# Substitutions in a nanobody against a cupin domain-containing protein

The target was a cupin domain-containing protein from Sphingomonadales.

Target sequence: MTIVCFGSLDPAGVDAGPASDRIVSGDPRATLWVYHESEDGRFSAGVWQCTPGRWRIACEEQEYCHILSGSGAVISSDGRRFSITAGDQFVVPSGFVGEWEVVETMKKNWVVMLP

Starting nanobody, numbered sequentially along the chain: DVQLVESGGGLVQPGGSLRLSCAASGRTISDDVVGWFRQAPGKEREFVVAINSKGYTRDAVSLEGRFTISRDNAKNTVYLQINSLRPEDTAVYYCASWTGVQFLGSGNDIGVDYWGQGTLVTVSS

Folding the sequences together gives this model.
């Protein structure tokens, strides 16, 4: 068994929505590149990019995010705005309900664990 | 021309059980992740349960294990067993399939490749 080096891989991008019925504004379009996925699919890591827009999220997963470029916010269900930009690192915890907003096309590294 | 066709929906009593089927044509789904989603009137479509090509399953935590997915690759078909039905389970149930990604992340925006047209389940109140 060895480590998974992202630089050794070239996964195809997958359309990652967001789904149209969750969009609040704009026309956000996301692409997902998956570099690693556990056999049971519960742990994964990769890269994500999304064009400007705002949409509702409801997360069963825990997600570590490292923003590589762009700007936007995560907005909690009580309306609190958490601005995010290049260099920021954070976790969206399991059970989070709110919105994701992209102001300038955003790219991030991510790690996800499903329950 | 790929189609996913759900069947088995209908009207049931609370506490009852129902088995939905999703038959695929135009594509062999044995290497796909196959999932079930549902949409109640006035609500967003929500994830219910999925099975990957290796037989691992996952379900939405809020459903308390009442929903069981299985696949029969010889029939190119996936099943959803719903037990202990409750009025809140009333919804249109959709079959979906995708490849290459098993993760459903924030926003539930994994690129689903194929959706079925849905089958209505009504649980009397």
């Amino acid at each position: 068994m060895t480590i998974v080096c992202f630089g050794s891989l070239d996964p195809a991008g997958v359309d990652a929505g967001p789904a149209s019925d969750r969009i609040v504004s704009g026309d956000p379009r996301a692409t997902l590149w998956v570099y690693h996925e556990s056999e049971d699919g519960r742990f994964s890591a990769g890269v994500w990019q999304c064009t400007p827009g705002r949409w509702r999220i409801a997360c069963e997963e825990q997600e570590y995010c490292h923003i590589l470029s762009g700007s936007g916010a995560v907005i909690s269900s009580d309306g609190r705005r958490f601005s995010i930009t290049a260099g920021d690192q954070f976790v969206v915890p399991s059970g989070f309900v709110g919105e994701w907003e992209v102001v300038e096309t955003m790219k991030k590294n991510w790690v996800v664990m499903l329950p | 021309d790929v189609q996913l066709v759900e069947s088995g929906g209908g009207l049931v009593q609370p506490g009852g059980s129902l088995r939905l089927s999703c038959a695929a044509s135009g594509r062999t789904i044995s290497d796909d992740v196959v999932g079930w989603f549902r949409q109640a009137p006035g609500k967003e479509r929500e994830f219910v349960v999925a099975i990957n090509s290796k037989g691992y399953t996952r379900d939405a935590v809020s459903l308390e294990g009442r929903f069981t997915i299985s696949r029969d690759n010889a029939k190119n078909t996936v099943y959803l067993q719903i037990n202990s039905l409750r009025p809140e389970d009333t919804a249109v149930y959709y079959c979906a399939s995708w490849t290459g990604v098993q993760f459903l992340g924030s926003g539930n925006d994994i690129g689903v490749d194929y959706w079925g047209q849905g089958t209505l389940v009504t649980v009397s109140s």

All structures and effects on binding described here were computed, not measured.

## Y to N at position 56, S to N at position 106

Binder Y56, in CDR2, lay against target E39 and D40. In CDR3, S106 touched target I57 and hydrogen-bonded to E61 and E63. The candidate was predicted to be severely detrimental and was set aside. It could not be placed reliably on the target, so neither asparagine could be singled out.

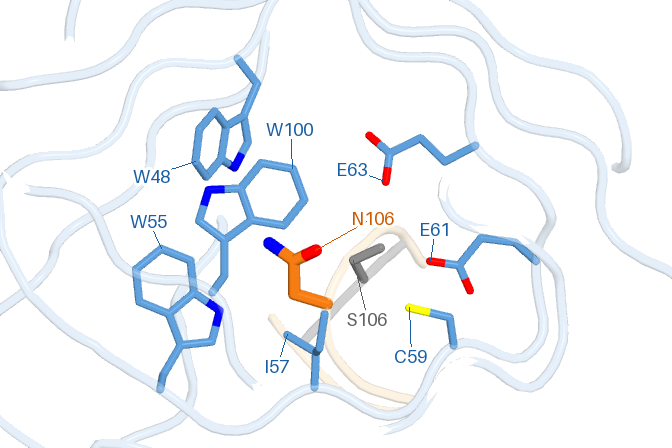
S to N at position 106 near target I57, E61 and E63, with the old side chain gray, the new orange and the target blue. These views use one predicted model apiece and draw its polar contacts as dashes; the text follows the consensus of the predictions, so the two can differ.

## V to P at position 101, Q to Y at 102, F to E at 103

In CDR3, V101 touched target V34, Q102 met E37 and G41, and F103 grazed E61 and L114. Adding these substitutions was expected to make little difference, and the starting sequence remained the working design. Proline gained target L32, tyrosine gained D40, and glutamate lay against V112 and L114. Repulsion between that glutamate and target E61 may have offset the extra packing.

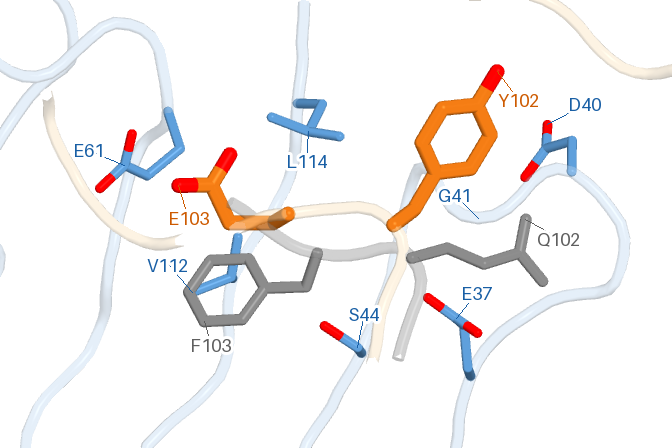
Q to Y at position 102 and F to E at 103, near target D40, E61 and L114.

## S to M at position 106

Binder S106 touched target I57, bonding to E61 through its backbone and E63 through its hydroxyl. Methionine probably left the binder holding more tightly, by prediction, and entered the working design. It made no lasting contact itself, although binder Q102, F103 and I110 gained target S38, G41 and A16, respectively. Any benefit may have been indirect.

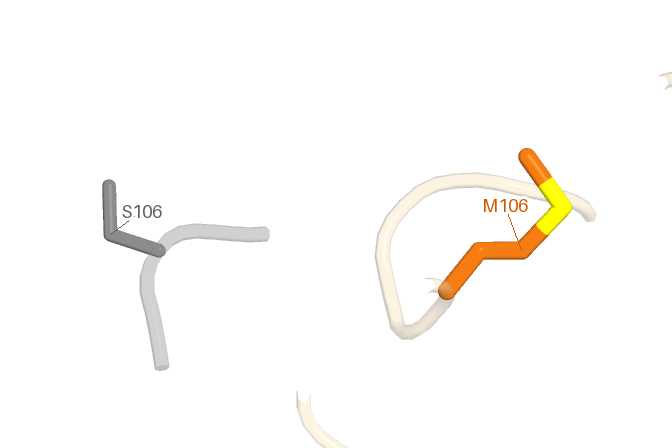
S to M at position 106, with the old binder superimposed on the new pose and no target residue close enough to draw.

## Y to Q at position 56, R to K at 58, F to L at 103

Binder Y56 touched target E39 and D40, R58 bonded to the P115 backbone near R42, and F103 covered G41 and L114. Relative to the working design, this candidate was predicted to bind far worse and was dropped. No dependable complex emerged to explain why.

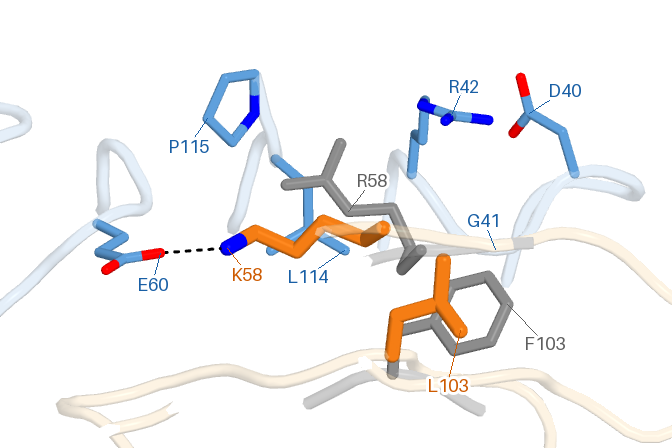
R to K at position 58 and F to L at 103, near target R42, L114 and P115.

## R to F at position 58, L to M at 104

Binder R58 bonded to target P115 but held its positive charge near R42, while binder L104 rested on W110 and V112. Modelled in complex, the candidate seemed a stronger binder and became the working design.

The phenylalanine lay against target E60, L114 and P115, and methionine kept leucine's partners. Framework R45 and F47 gained target D21 and E60, though two CDR3 hydrogen bonds disappeared. Trading a repelled charge for a ring plausibly helped, but the substitutions arrived together.

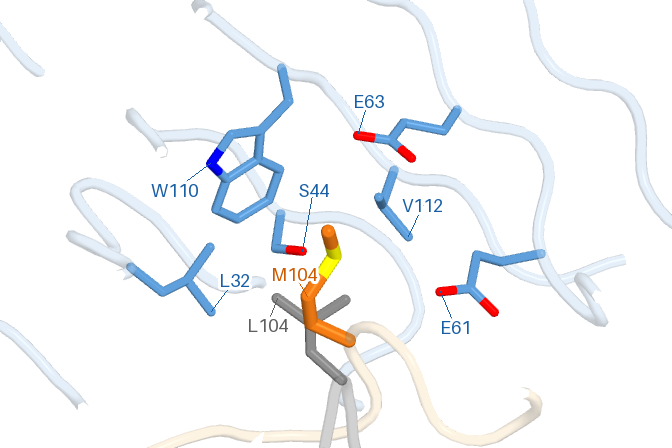
L to M at position 104, near target L32, W110 and V112.

## F to R at position 58

Binder F58 contacted target E60, L114 and P115. Reverting it alone was computed to be detrimental, so phenylalanine stayed. Arginine formed a salt bridge with target E60 but lost P115, and binder F47 left E60. The ring's packing was apparently worth more than an ion pair.

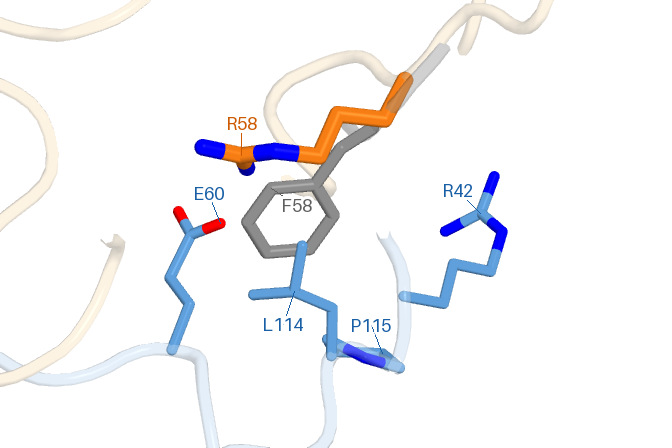
F to R at position 58, among target R42, E60, L114 and P115.

## Y to N at position 56, F to Y at 58, G to R at 111

Binder Y56 met target E39 and D40, F58 met E60, L114 and P115, and G111 skimmed D15 and G17. These substitutions were expected to make binding much weaker and were discarded. The pose was too uncertain to interpret. Every candidate so far lacking binder Y56 had behaved this way, which suggested a role for that ring without isolating it.

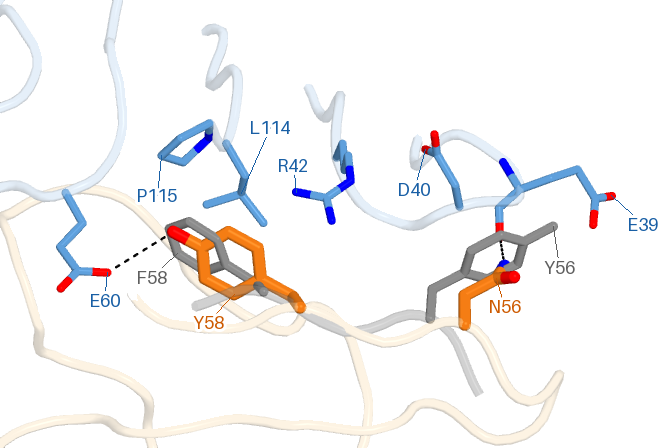
F to Y at position 58 and Y to N at 56, near target E39, D40 and L114.

## Q to K at position 102, M to Y at 104, G to K at 105, I to F at 110

The backbones of binder Q102 and G105 bonded to target E37 and E61, respectively. Binder M104 touched target W110 and V112, and I110 touched A16. The prediction was that this set left the binder gripping more tightly, and all four were carried forward.

The tyrosine added target L32, and the phenylalanine reached P18 and W55. Binder K102 met target V14 and D15, while K105 paired with E63 close to the like charge of target K108. Broader aromatic packing was a likely contributor, though no substitution was tested alone.

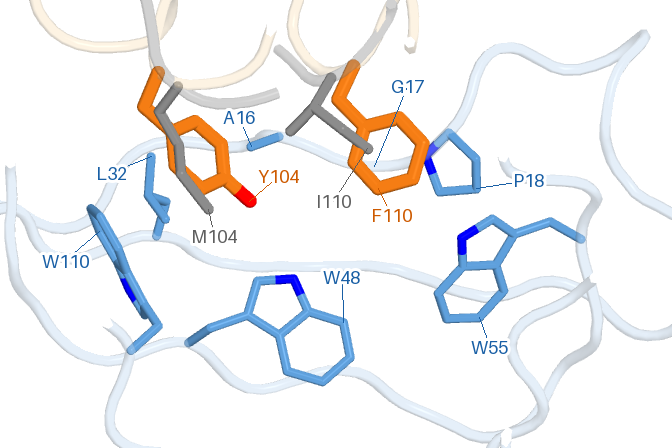
M to Y at position 104 and I to F at 110, near target P18, L32, W55 and W110.

## F to L at position 103, K to G at 105, N to L at 108

Binder F103 touched target L114, K105 lay by E61, E63 and K108, and N108 met I57 and A58. Against the working design, this candidate was predicted to bind better, and replaced it.

Binder L103 kept target L114, L108 settled on E61, and G105 made only glancing contact. Binder K102 now formed a salt bridge with target E37, and Y104 reached W48. Removing the lysine may have eased repulsion and let the loop settle, despite costing its salt bridge.

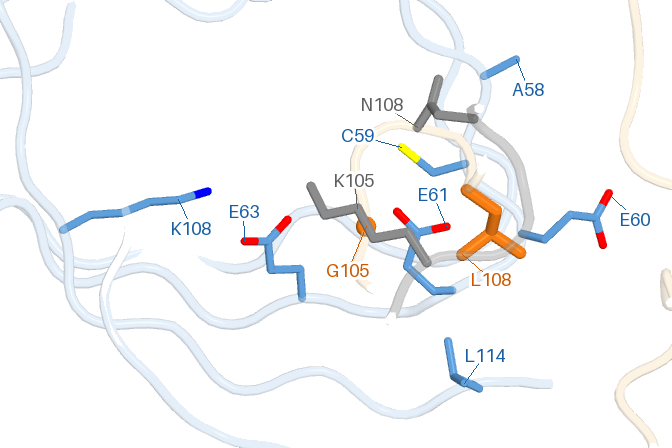
N to L at position 108 and K to G at 105, near target E61, E63 and K108.

## Y to L at position 104, F to I at 110

Binder Y104 now lay against target L32, W48, W110 and V112, hydrogen-bonding to E63 and K108. Binder F110 covered target A16 through P18, A30, W48 and W55. The computed verdict was strongly detrimental, and both rings stayed. Leucine retained only target L32 and W110, and isoleucine only A16. The smaller side chains presumably underfilled this surface, and leucine had no hydroxyl to offer.

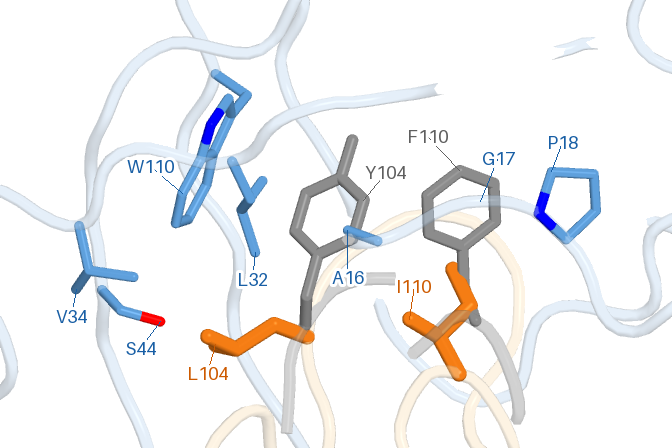
Y to L at position 104 and F to I at 110, near target A16, L32 and W110.

## F to R at position 58, Y to L at 104, L to P at 108, F to I at 110

Binder F58 touched target G41, R42 and L114, L108 touched E61, and Y104 and F110 shared target W48. Introducing these substitutions was expected to weaken binding greatly, and none was kept. The nanobody shifted, its residues 104 and 108 scarcely reached the target, and framework contacts with target D21 and E60 vanished. Losing three rings was a plausible cause, though proline may also have distorted the loop.

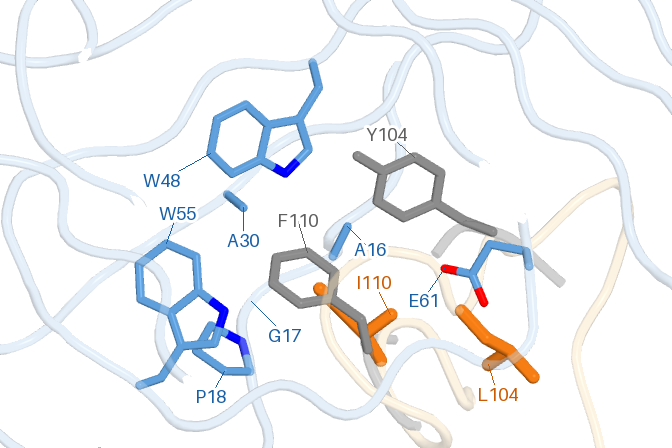
Y to L at position 104 and F to I at 110, with target P18, W48, W55 and E61.

## Y to L at position 104, M to S at 106

Binder Y104 bridged nonpolar and charged target residues, and M106 by now nestled among target W48, W55, I57 and W100. As modelled, the pair probably left binding much looser, and was rejected. Leucine again held only target L32 and W110. Serine bonded to target E63 and K108, which apparently could not repay the lost hydrophobic packing.

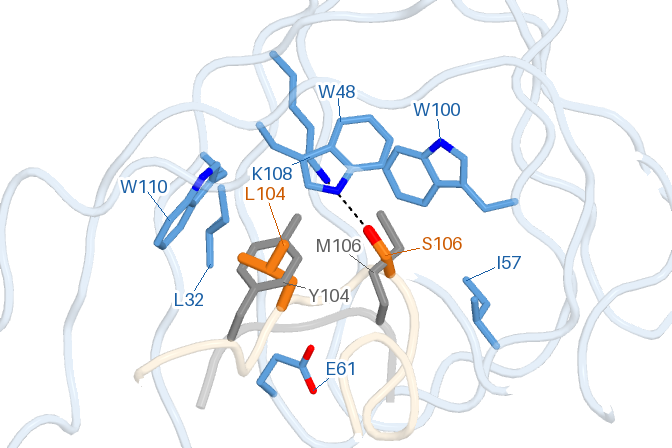
Y to L at position 104 and M to S at 106, near target W48, I57, W100 and K108.

## D to A at position 109, G to H at 111

Binder D109 formed a salt bridge with target R22, and G111 bonded backbone to backbone with G17. Compared with the working design, which was retained, predicted binding was far worse. Both interactions disappeared and the pose moved. Alanine could not pair with arginine, and histidine may have prevented the close approach that glycine allowed.

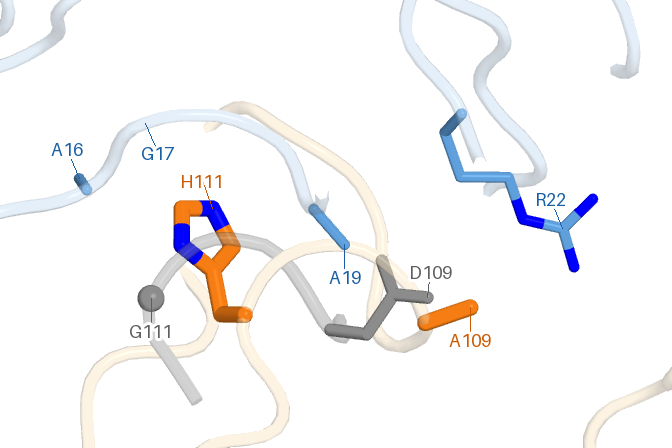
G to H at position 111 and D to A at 109, near target G17 and R22.

## K to G at position 54, K to N at 102, L to K at 103

Binder K54 and K102 paired with target E39 and E37, and L103 touched L114. In the modelling, this candidate seemed a far weaker binder and was dropped. It gave no trustworthy pose, so blaming the removed salt bridges or a charge beside target L114 remained conjecture.

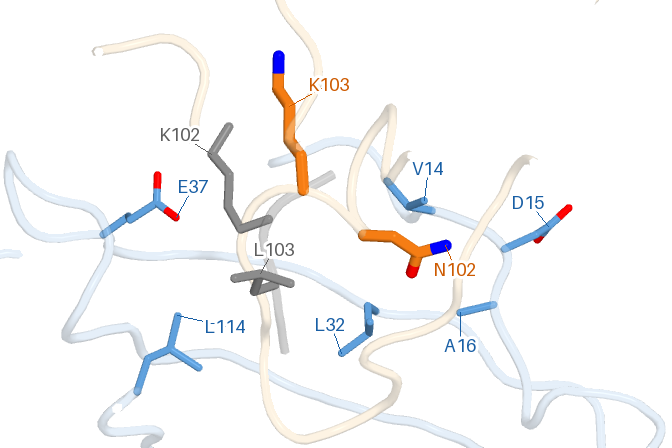
K to N at position 102 and L to K at 103, superimposed on the earlier pose near target E37 and L114.

## F to R at position 58, L to F at 103

Binder F58 lay on target G41 and R42 and shared L114 with binder L103. The pair was computed to be highly detrimental and was not adopted. Arginine sat against target R42, a likely repulsion, while the new phenylalanine merely brushed V112.

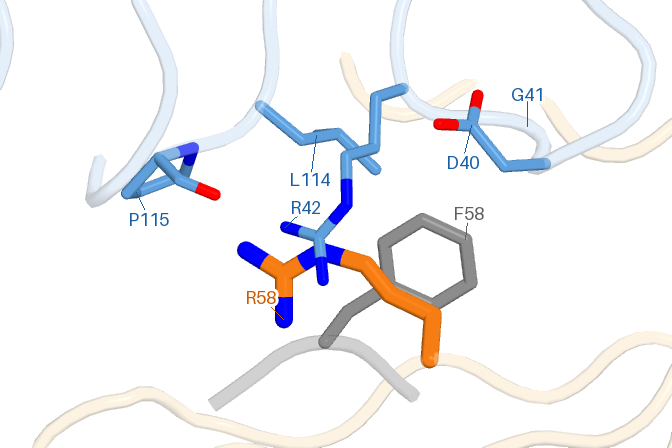
F to R at position 58, beside target G41, R42 and L114.

## F to R at position 58, with L103 retained

Only binder F58, on target G41, R42 and L114, changed here. Arginine was expected to make binding much weaker, and the working design stood. It touched target L114 and P115 but left G41 and R42, and framework V61 lost its bond to E60. This substitution alone thus sufficed for a large predicted loss, probably through poorer packing.

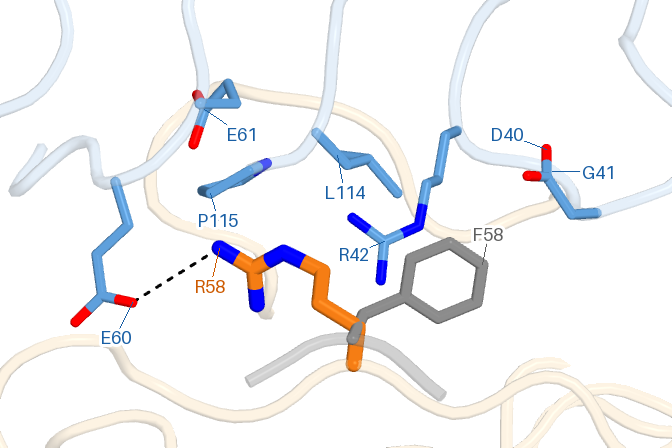
F to R at position 58, with target R42, E60, L114 and P115.

## T to S at position 57, L to F at 108, D to Y at 109, G to T at 111

Binder T57 and G111 made backbone hydrogen bonds to target R42 and G17, L108 touched E61, and D109 paired with R22. By prediction, these substitutions left the binder holding far less tightly, and were discarded. The pose shifted, the tyrosine met target A58 and E60 instead of R22, and both backbone bonds were lost, along with framework salt bridges to target R56 and D21. Added bulk and lost charge may both have unseated the loop.

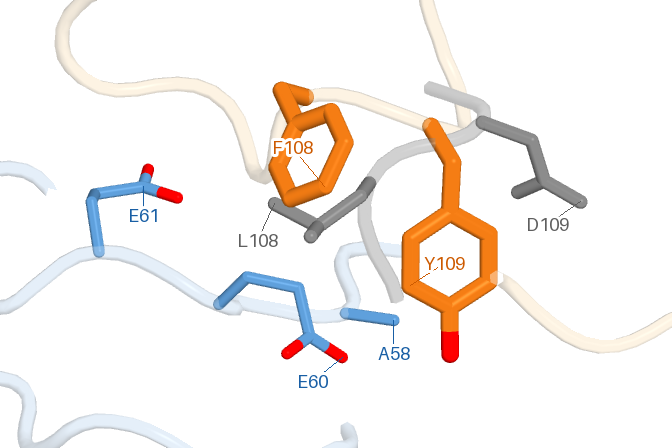
D to Y at position 109 and L to F at 108, near target A58, E60 and E61, with the old binder superimposed on the new pose.

## The final design and what the predictions favored

The best design came from the ninth candidate: DVQLVESGGGLVQPGGSLRLSCAASGRTISDDVVGWFRQAPGKEREFVVAINSKGYTFDAVSLEGRFTISRDNAKNTVYLQINSLRPEDTAVYYCASWTGVKLYGMGLDFGVDYWGQGTLVTVSS

It differed from the start in carrying F58, K102, L103, Y104, M106, L108 and F110, and was predicted to bind far better, with a confidently modelled interface.

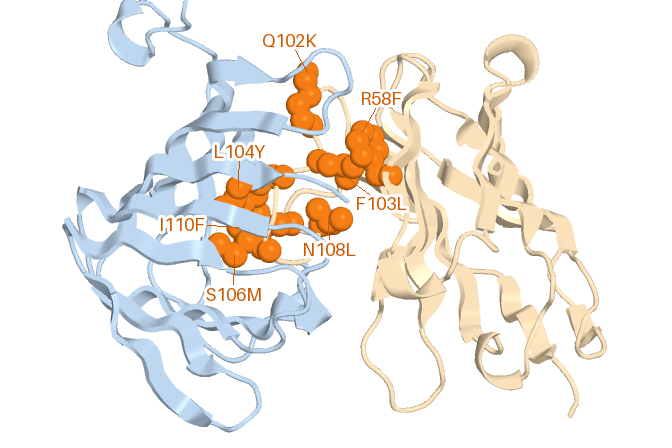
The final complex, with the target pale blue, the binder pale orange and the substituted side chains as orange spheres.

The predictions favored large hydrophobic CDR3 side chains around target W48: methionine at binder position 106, phenylalanine at 110, and tyrosine at 104, whose hydroxyl could also engage target E63 and K108. In CDR2 they favored phenylalanine at 58, beside target R42 and L114. Only positions 58 and 106 were tested singly.

Around this core, the favored binder kept Y56, leucines at 103 and 108, and glycines at 105 and 111. Its charges complemented the target's: K54 and K102 faced target E39 and E37, D109 faced R22, and framework E44 and R45 faced R56 and D21. The predictions argued against arginine at 58, and against combinations that replaced Y56, shrank the core side chains, or removed the charge at 109 while enlarging 111.